Designing a minibinder against a polyubiquitin-like protein from Protostomia

Target sequence: MNIFIFFTLVLLITKNADSMQIFVESQTGEIITLQVHPADTIESVKQQIQNEKGIPADQQKMIHRGYPLEDSLTLVDYNIKEESTLYLKN

Starting binder sequence: SSEEIEYLRDLYFNRQVALAGLIHALEVRAASPSVGPEEKEEIARQIRRAERDKEEARQINLALAAELKRRAAQQ

Structure prediction before any mutation:
């Protein structure tokens, strides 16, 4: 195995071990599955949704555990974990 | 009408959001050291009921979305 390919595989495995899957349920009932990192901000999650679904980030209102989420805070700030469901109003 | 279905979808979506908030508030209450075992068990029953109600609201929302899709396909 080429040493560069091995290091690339280790980096990919390490990135996946740190990343987590969350679900975003839209008002239409569509469930959006996202691969995210706990250090990601809410703003970055909104941008990821815009990139994947075309919903403008500034029109997205994200809600978790009854709280609207602030753009500048992170997923870990809200204790959002693997398999969490967030709600999206747009 | 499709407008009525959209209204009901929004209503049941907001119900899901409200029940998620209620479940979290109940979980916080149950974790309080001032809450004894009998109250914790009552809170656990309330959480289970709220979880069932939230899943029911989700299923209603999905059924309404499916009906809108069916009507769009018939036009």

Every structure here is a computed model, and every binding outcome is a prediction drawn from those models.

1. What does A20S do in the binder's first helix, where Ala20 rests against the target's Tyr87? Predicted binding is about the same, so the starting design remains the running best. Serine only grazes the target's Arg65 and Tyr87, and its hydroxyl appears to add little.

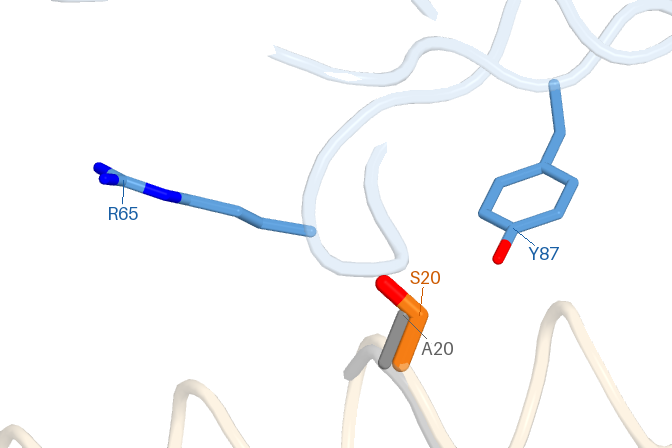
A20S beside the target's Arg65 and Tyr87, with the old side chain gray, the new one orange and target residues blue. Throughout, dashed lines are the polar contacts of just the one model drawn; the description keeps to bonds found in a majority of the models.

2. How does F13Y+Q16H fare, given that the binder's Phe13 nestles against the target's Ser26, Gln27, Tyr87, Leu88 and Lys89, while Gln16 skims Glu25 and Tyr87? The mutant is predicted to bind worse. The model cannot place it reliably, and this pair alone cannot tell us which swap is responsible.

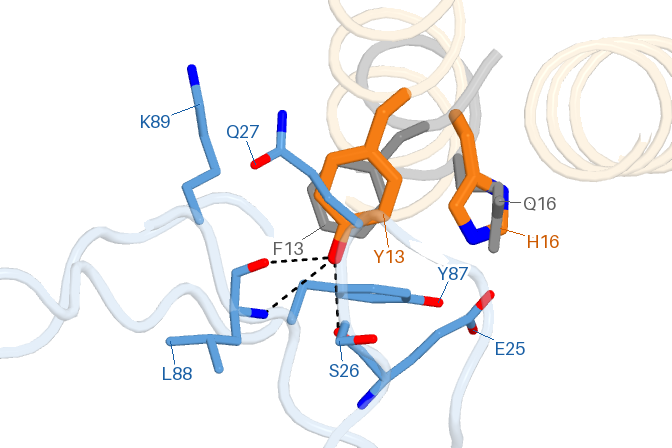
F13Y+Q16H with the target's Glu25, Gln27, Tyr87 and Lys89.

3. In the binder's second helix, Asn61 just reaches the target's Gln27, Thr28 and Gly29, so what follows from N61H? The predicted effect is positive, and this mutant becomes the running best. Histidine lies against Gln27 and hydrogen-bonds to its backbone, while the binder's Asp10 also settles against Gln27. The ring probably offers this loop more surface than asparagine while keeping a hydrogen-bonding group.

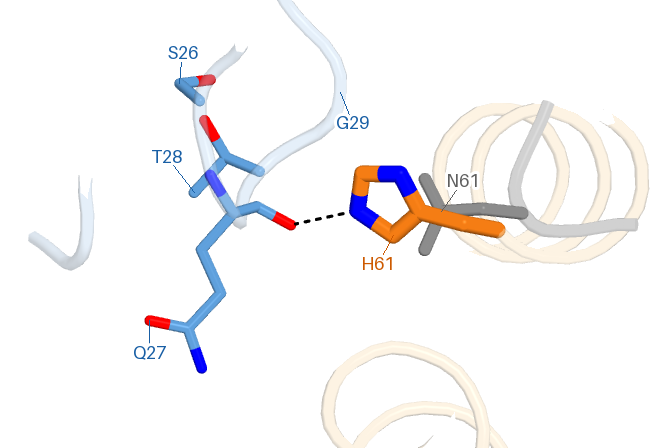
N61H with the target's Ser26, Gln27, Thr28 and Gly29.

4. Does K54L matter, when the binder's second-helix Lys54 only brushes the target's Tyr87? The model sees no real change, and the swap is set aside. Leucine stays just as peripheral. The binder's Gln16 and His61 gain hydrogen bonds to the target's Glu25, with no evident net benefit.

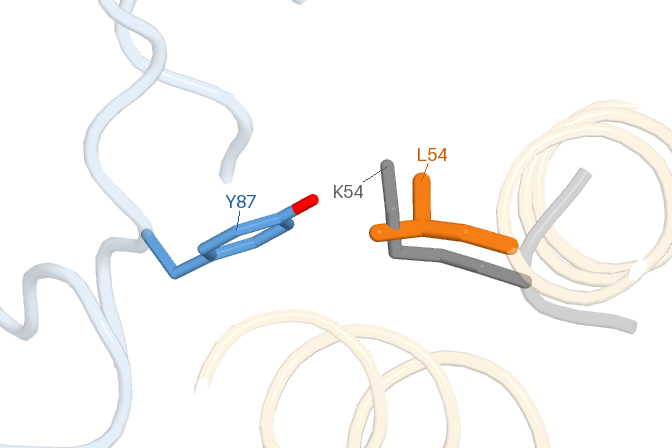
K54L near the target's Tyr87.

5. What about F13T+Q16M, which replaces the binder's ring spanning the target's Ser26, Gln27 and Tyr87 to Lys89, along with the glutamine now lying against Tyr87? The predicted loss is large, and no dependable bound arrangement emerges. Threonine is probably too small to cover the ring's patch, though methionine may contribute too.

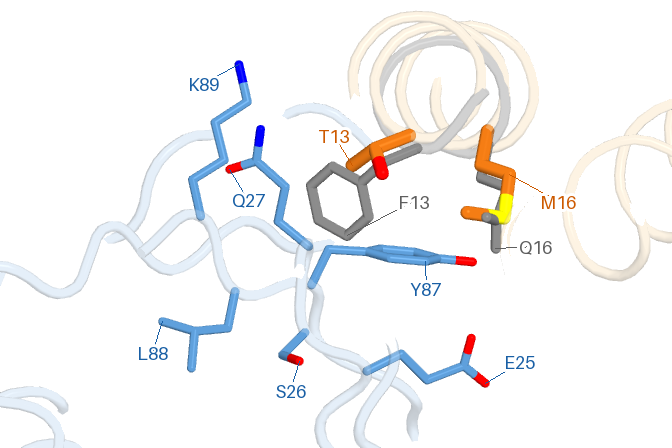
F13T+Q16M laid onto the earlier design's pose, with the target's Glu25, Gln27, Tyr87 and Lys89.

6. The binder's first-helix Arg9 makes only glancing contact with the target's Gln27 and Thr28; how does R9Q turn out? By the model, the mutant is far less likely to bind, and its position on the target is uncertain. Such light contacts do not explain this, although arginine's charge or reach may matter.

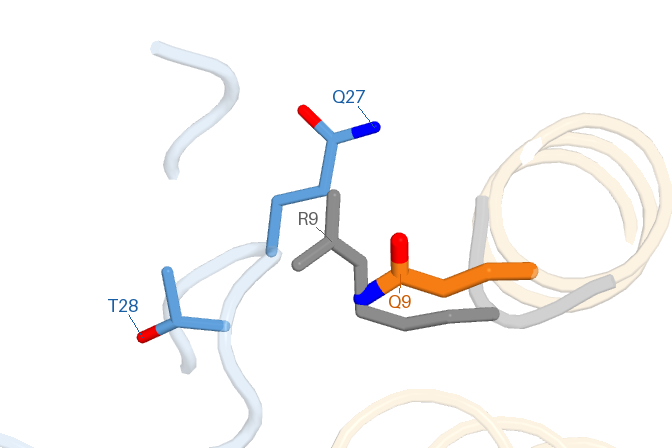
R9Q near the target's Gln27 and Thr28.

7. What happens with D10S+F13Y, where the binder's Asp10 hydrogen-bonds to the target's Gln27 and Phe13 sits between that loop and the Tyr87 strand? The predicted effect is strongly negative, with no trustworthy placement. Serine may be too short to reach Gln27, but the pair does not separate its effect from tyrosine's.

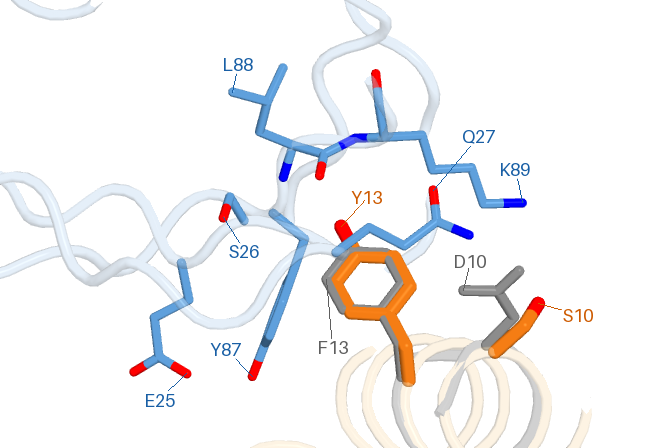
D10S+F13Y laid onto the earlier design's pose, with the target's Ser26, Gln27, Tyr87 and Lys89.

8. And F13Y alone, adding one hydroxyl to the binder ring that meets the target's Ser26, Gln27 and Tyr87 to Lys89? It is predicted to bind much worse, again without a credible complex. The site probably lacks room or a partner for the hydroxyl, which could also account for both earlier losses involving tyrosine.

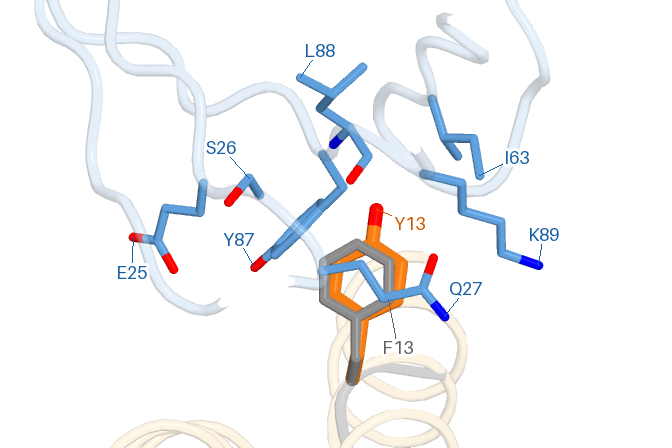
F13Y laid onto the earlier design's pose, with the target's Ser26, Gln27, Ile63, Tyr87 and Lys89.

9. In the running best, the binder's first-helix Asn14 hardly meets the target's Lys89, so what does N14D bring? It brings a large predicted gain and becomes the running best. Aspartate forms a salt bridge with Lys89. It is nearly the same shape as asparagine, so the negative charge is the likely cause.

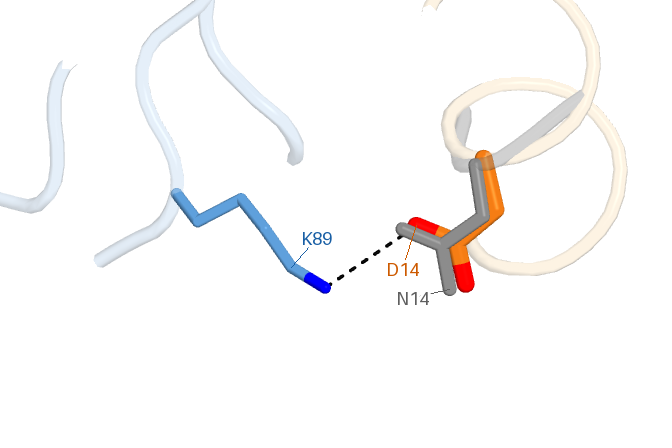
N14D beside the target's Lys89.

10. How does the binder respond to G21I+R58V, when its first-helix Gly21 skirts the target's Arg65 and Gly66 and its second-helix Arg58 forms a salt bridge with Glu25? Predicted binding falls sharply, and the model finds no convincing fit. Valine cannot pair with Glu25, and isoleucine may crowd the Arg65 loop; either could be responsible.

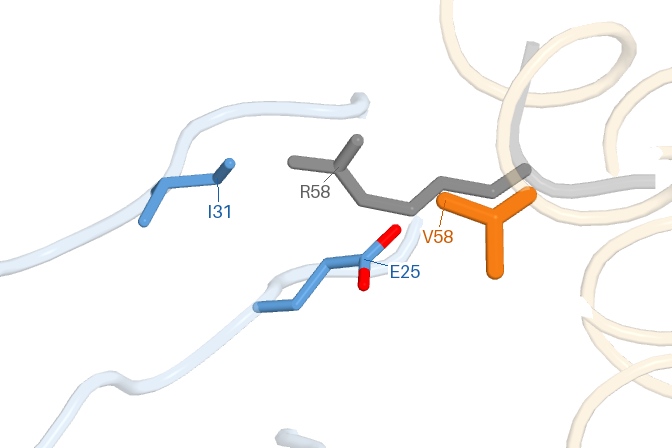
R58V, one swap of the pair, with the target's Glu25 and Ile31.

11. What does R58L do alone, putting a hydrophobic side chain where the binder's arginine lies against and pairs with the target's Glu25? The predicted effect is negative. Leucine scarcely reaches Glu25, and although the binder's Phe13 and Gln16 pick up contacts with that residue, they apparently cannot replace the salt bridge.

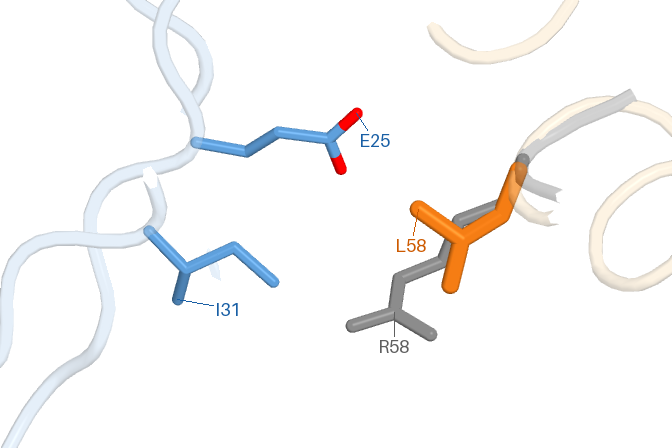
R58L with the target's Glu25 and Ile31.

12. The binder's first-helix His24 leans on the target's Arg65, and its second-helix Leu62 on Gly29 and Ile31; what comes of H24R+L62I? The model makes this mutant much less likely to bind. Arg24 contacts the target's Tyr67 and Arg65, hydrogen-bonding to the latter's backbone, and the binder's Glu27 gains a salt bridge with Arg65. However, the two arginines bring positive charges together, and Ile62 keeps no lasting contact. Repulsion, lost packing or both may outweigh the additions.

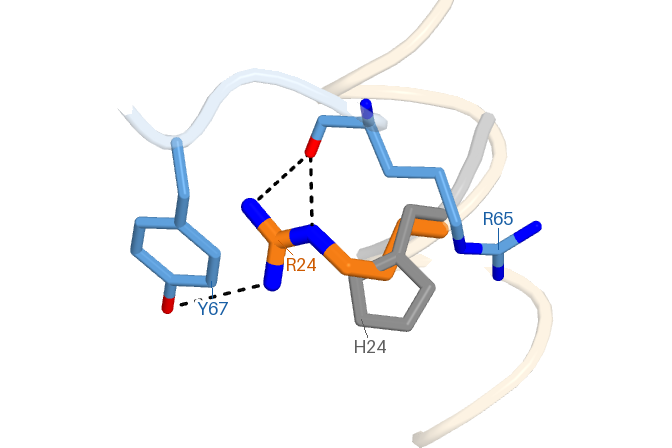
H24R, one swap of the pair, with the target's Arg65 and Tyr67.

13. What is the effect of D10Q, which lengthens and neutralizes the binder residue resting on the target's Gln27? The result is a large predicted loss. Glutamine only grazes Gln27, and the binder's Gln16 and Arg58 lose their packing on the target's Tyr87 and Glu25, although Arg9 gains a hydrogen bond to the Gln27 backbone. Aspartate's size or charge may help seat the helix.

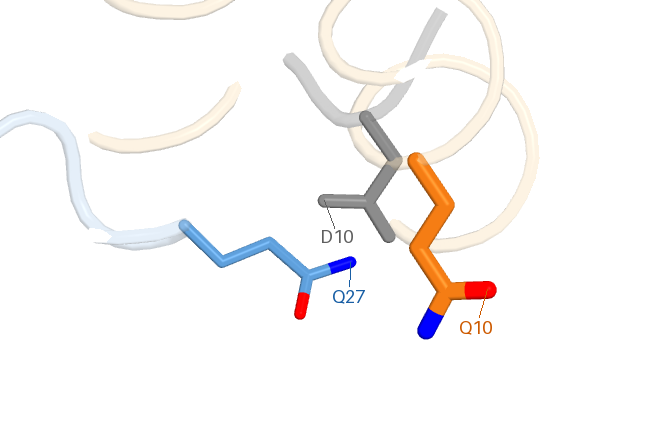
D10Q beside the target's Gln27.

14. How does R9K+R58K compare, exchanging the binder arginines that now meet the target's Thr28 and Glu25 for lysines? It is predicted to bind worse. Lys9 hydrogen-bonds to the Gln27 backbone and Lys58 keeps the salt bridge with Glu25, so the contacts offer no clear explanation. Arginine's broader tip may matter at one or both sites.

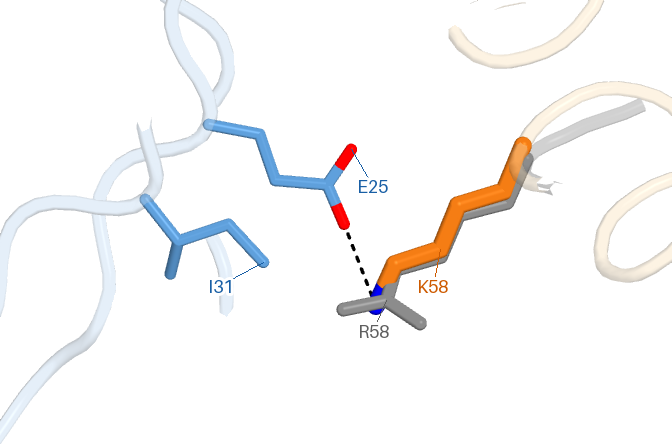
R58K, one swap of the pair, with the target's Glu25 and Ile31.

15. What does A20S+K54L do, with the binder's Ala20 now lightly touching the target's Arg65 and Tyr87, and Lys54 brushing Tyr87? The predicted effect is positive, and both swaps enter the running best. The new residues remain marginal, but the binder's Gln16 and His61 hydrogen-bond to the target's Glu25, and His61 also packs against it. The benefit may be indirect, though K54L produced those hydrogen bonds earlier without a gain. Each swap was neutral alone in a design lacking Asp14, so neither can take the credit.

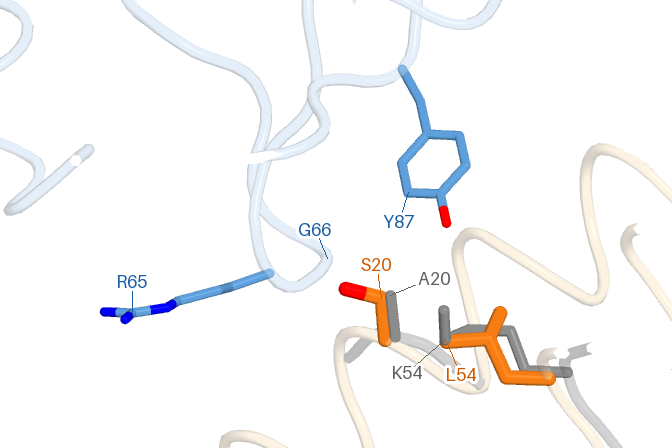
A20S+K54L with the target's Arg65, Gly66 and Tyr87.

16. What happens when D14N restores asparagine at the binder position paired with the target's Lys89? The mutant is predicted to bind far worse. The salt bridge gives way to a faint contact, and the binder's Arg9 slips off the target's Thr28, though Asp10 regains a hydrogen bond to Gln27. This reversal supports charge as the source of the earlier gain.

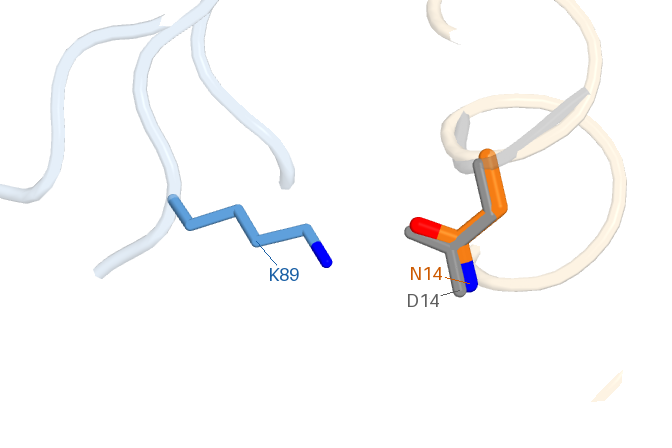
D14N beside the target's Lys89.

17. The binder's first-helix Val17 sits against the target's Ile63 and Tyr87; how does the larger side chain of V17W fare? The predicted effect is strongly negative. Tryptophan touches the same residues, while the binder's Arg9 loses contact with the target's Thr28. The bulky ring may shift the helix without finding new partners.

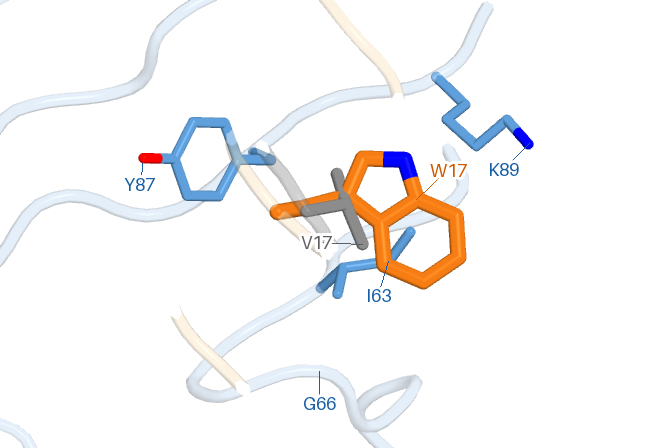
V17W with the target's Ile63, Gly66, Tyr87 and Lys89.

18. What does S20E offer, where the binder's serine skims the target's Arg65, Gly66 and Tyr87? Predicted binding holds level, and the running best keeps serine. Glutamate packs against Arg65 and Tyr87 and hydrogen-bonds to the Arg65 backbone. The binder's His24 also reaches the target's Tyr67, and Arg58 hydrogen-bonds to Tyr87. The cost of shedding water from a charged group may cancel these additions.

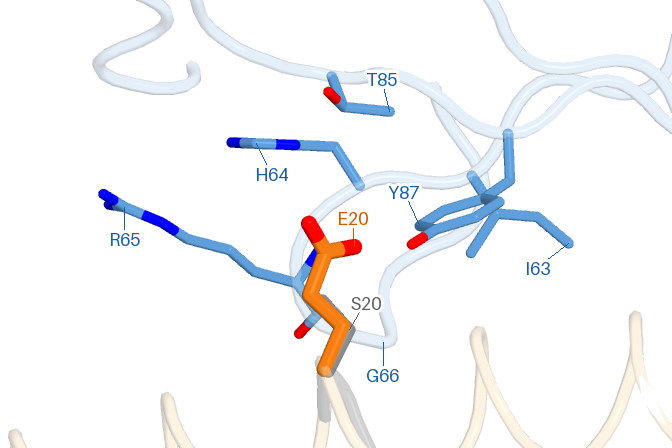
S20E with the target's Ile63, Arg65, Gly66 and Tyr87.

19. How does V17Q+S20W work out, changing the binder's valine on the target's Ile63 and Tyr87 and its serine near Arg65? By the model, it is far less likely to bind. Gln17 keeps valine's partners, and Trp20 lies against Arg65 and Tyr87, hydrogen-bonding to the latter. Despite new contacts elsewhere, the binder's Gln16 loses the target's Glu25 and Tyr87, and His24 moves from Arg65 to Tyr67. A polar group on a hydrophobic patch, excess bulk or both may be responsible.

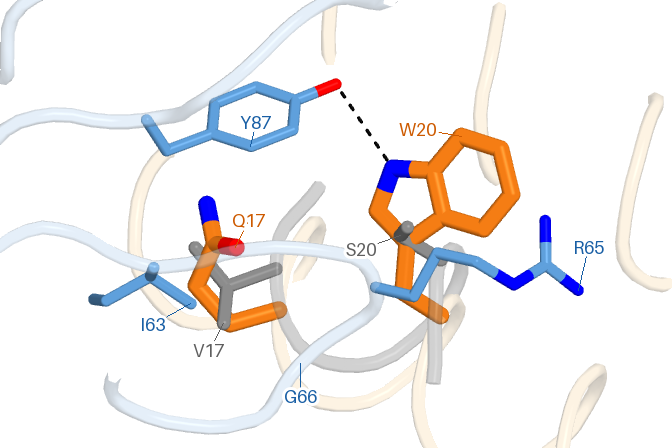
V17Q+S20W with the target's Ile63, Arg65, Gly66 and Tyr87.

The best design overall is mutant 15, which carries N14D+A20S+K54L+N61H. It is predicted to bind far better than the starting design, and its interface is modeled with confidence.

Final binder sequence: SSEEIEYLRDLYFDRQVALSGLIHALEVRAASPSVGPEEKEEIARQIRRAERDLEEARQIHLALAAELKRRAAQQ

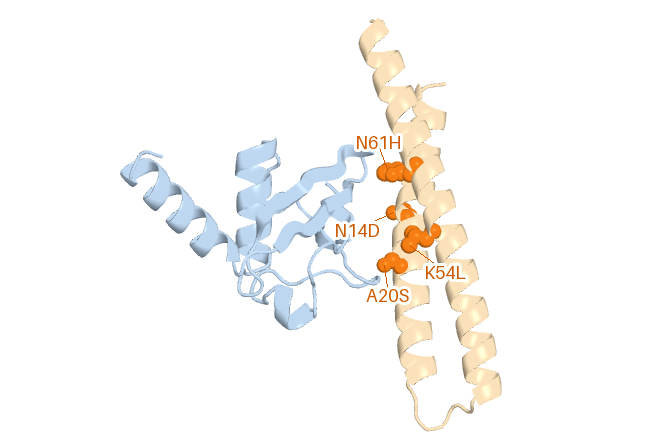
The final complex, with the target pale blue, the binder pale orange and the side chains that differ from the start as orange spheres.

What does this target want from a binder? The predictions favor a nonpolar center: Phe13 against the target's Ser26, Gln27 and Tyr87 to Lys89, and compact Val17 against Ile63 and Tyr87. Around it they favor complementary charges, with the binder's Asp14 facing the target's Lys89 and Arg58 facing Glu25. Along the target's Gln27 loop, they favor the binder's Arg9, Asp10 and His61. The best design also keeps Gln16, His24 and Leu62, which were never swapped alone. Binder positions 20 and 54 look more tolerant, with serine and leucine helping only as a pair.

The predictions argue against tyrosine at binder position 13, tryptophan at 17, glutamine at 9 or 10, and removing the charge at 14 or 58. More tentatively, they discourage placing a positive charge beside the target's Arg65. Several mutants gain contacts with no predicted benefit, so a new contact is best judged alongside what it displaces.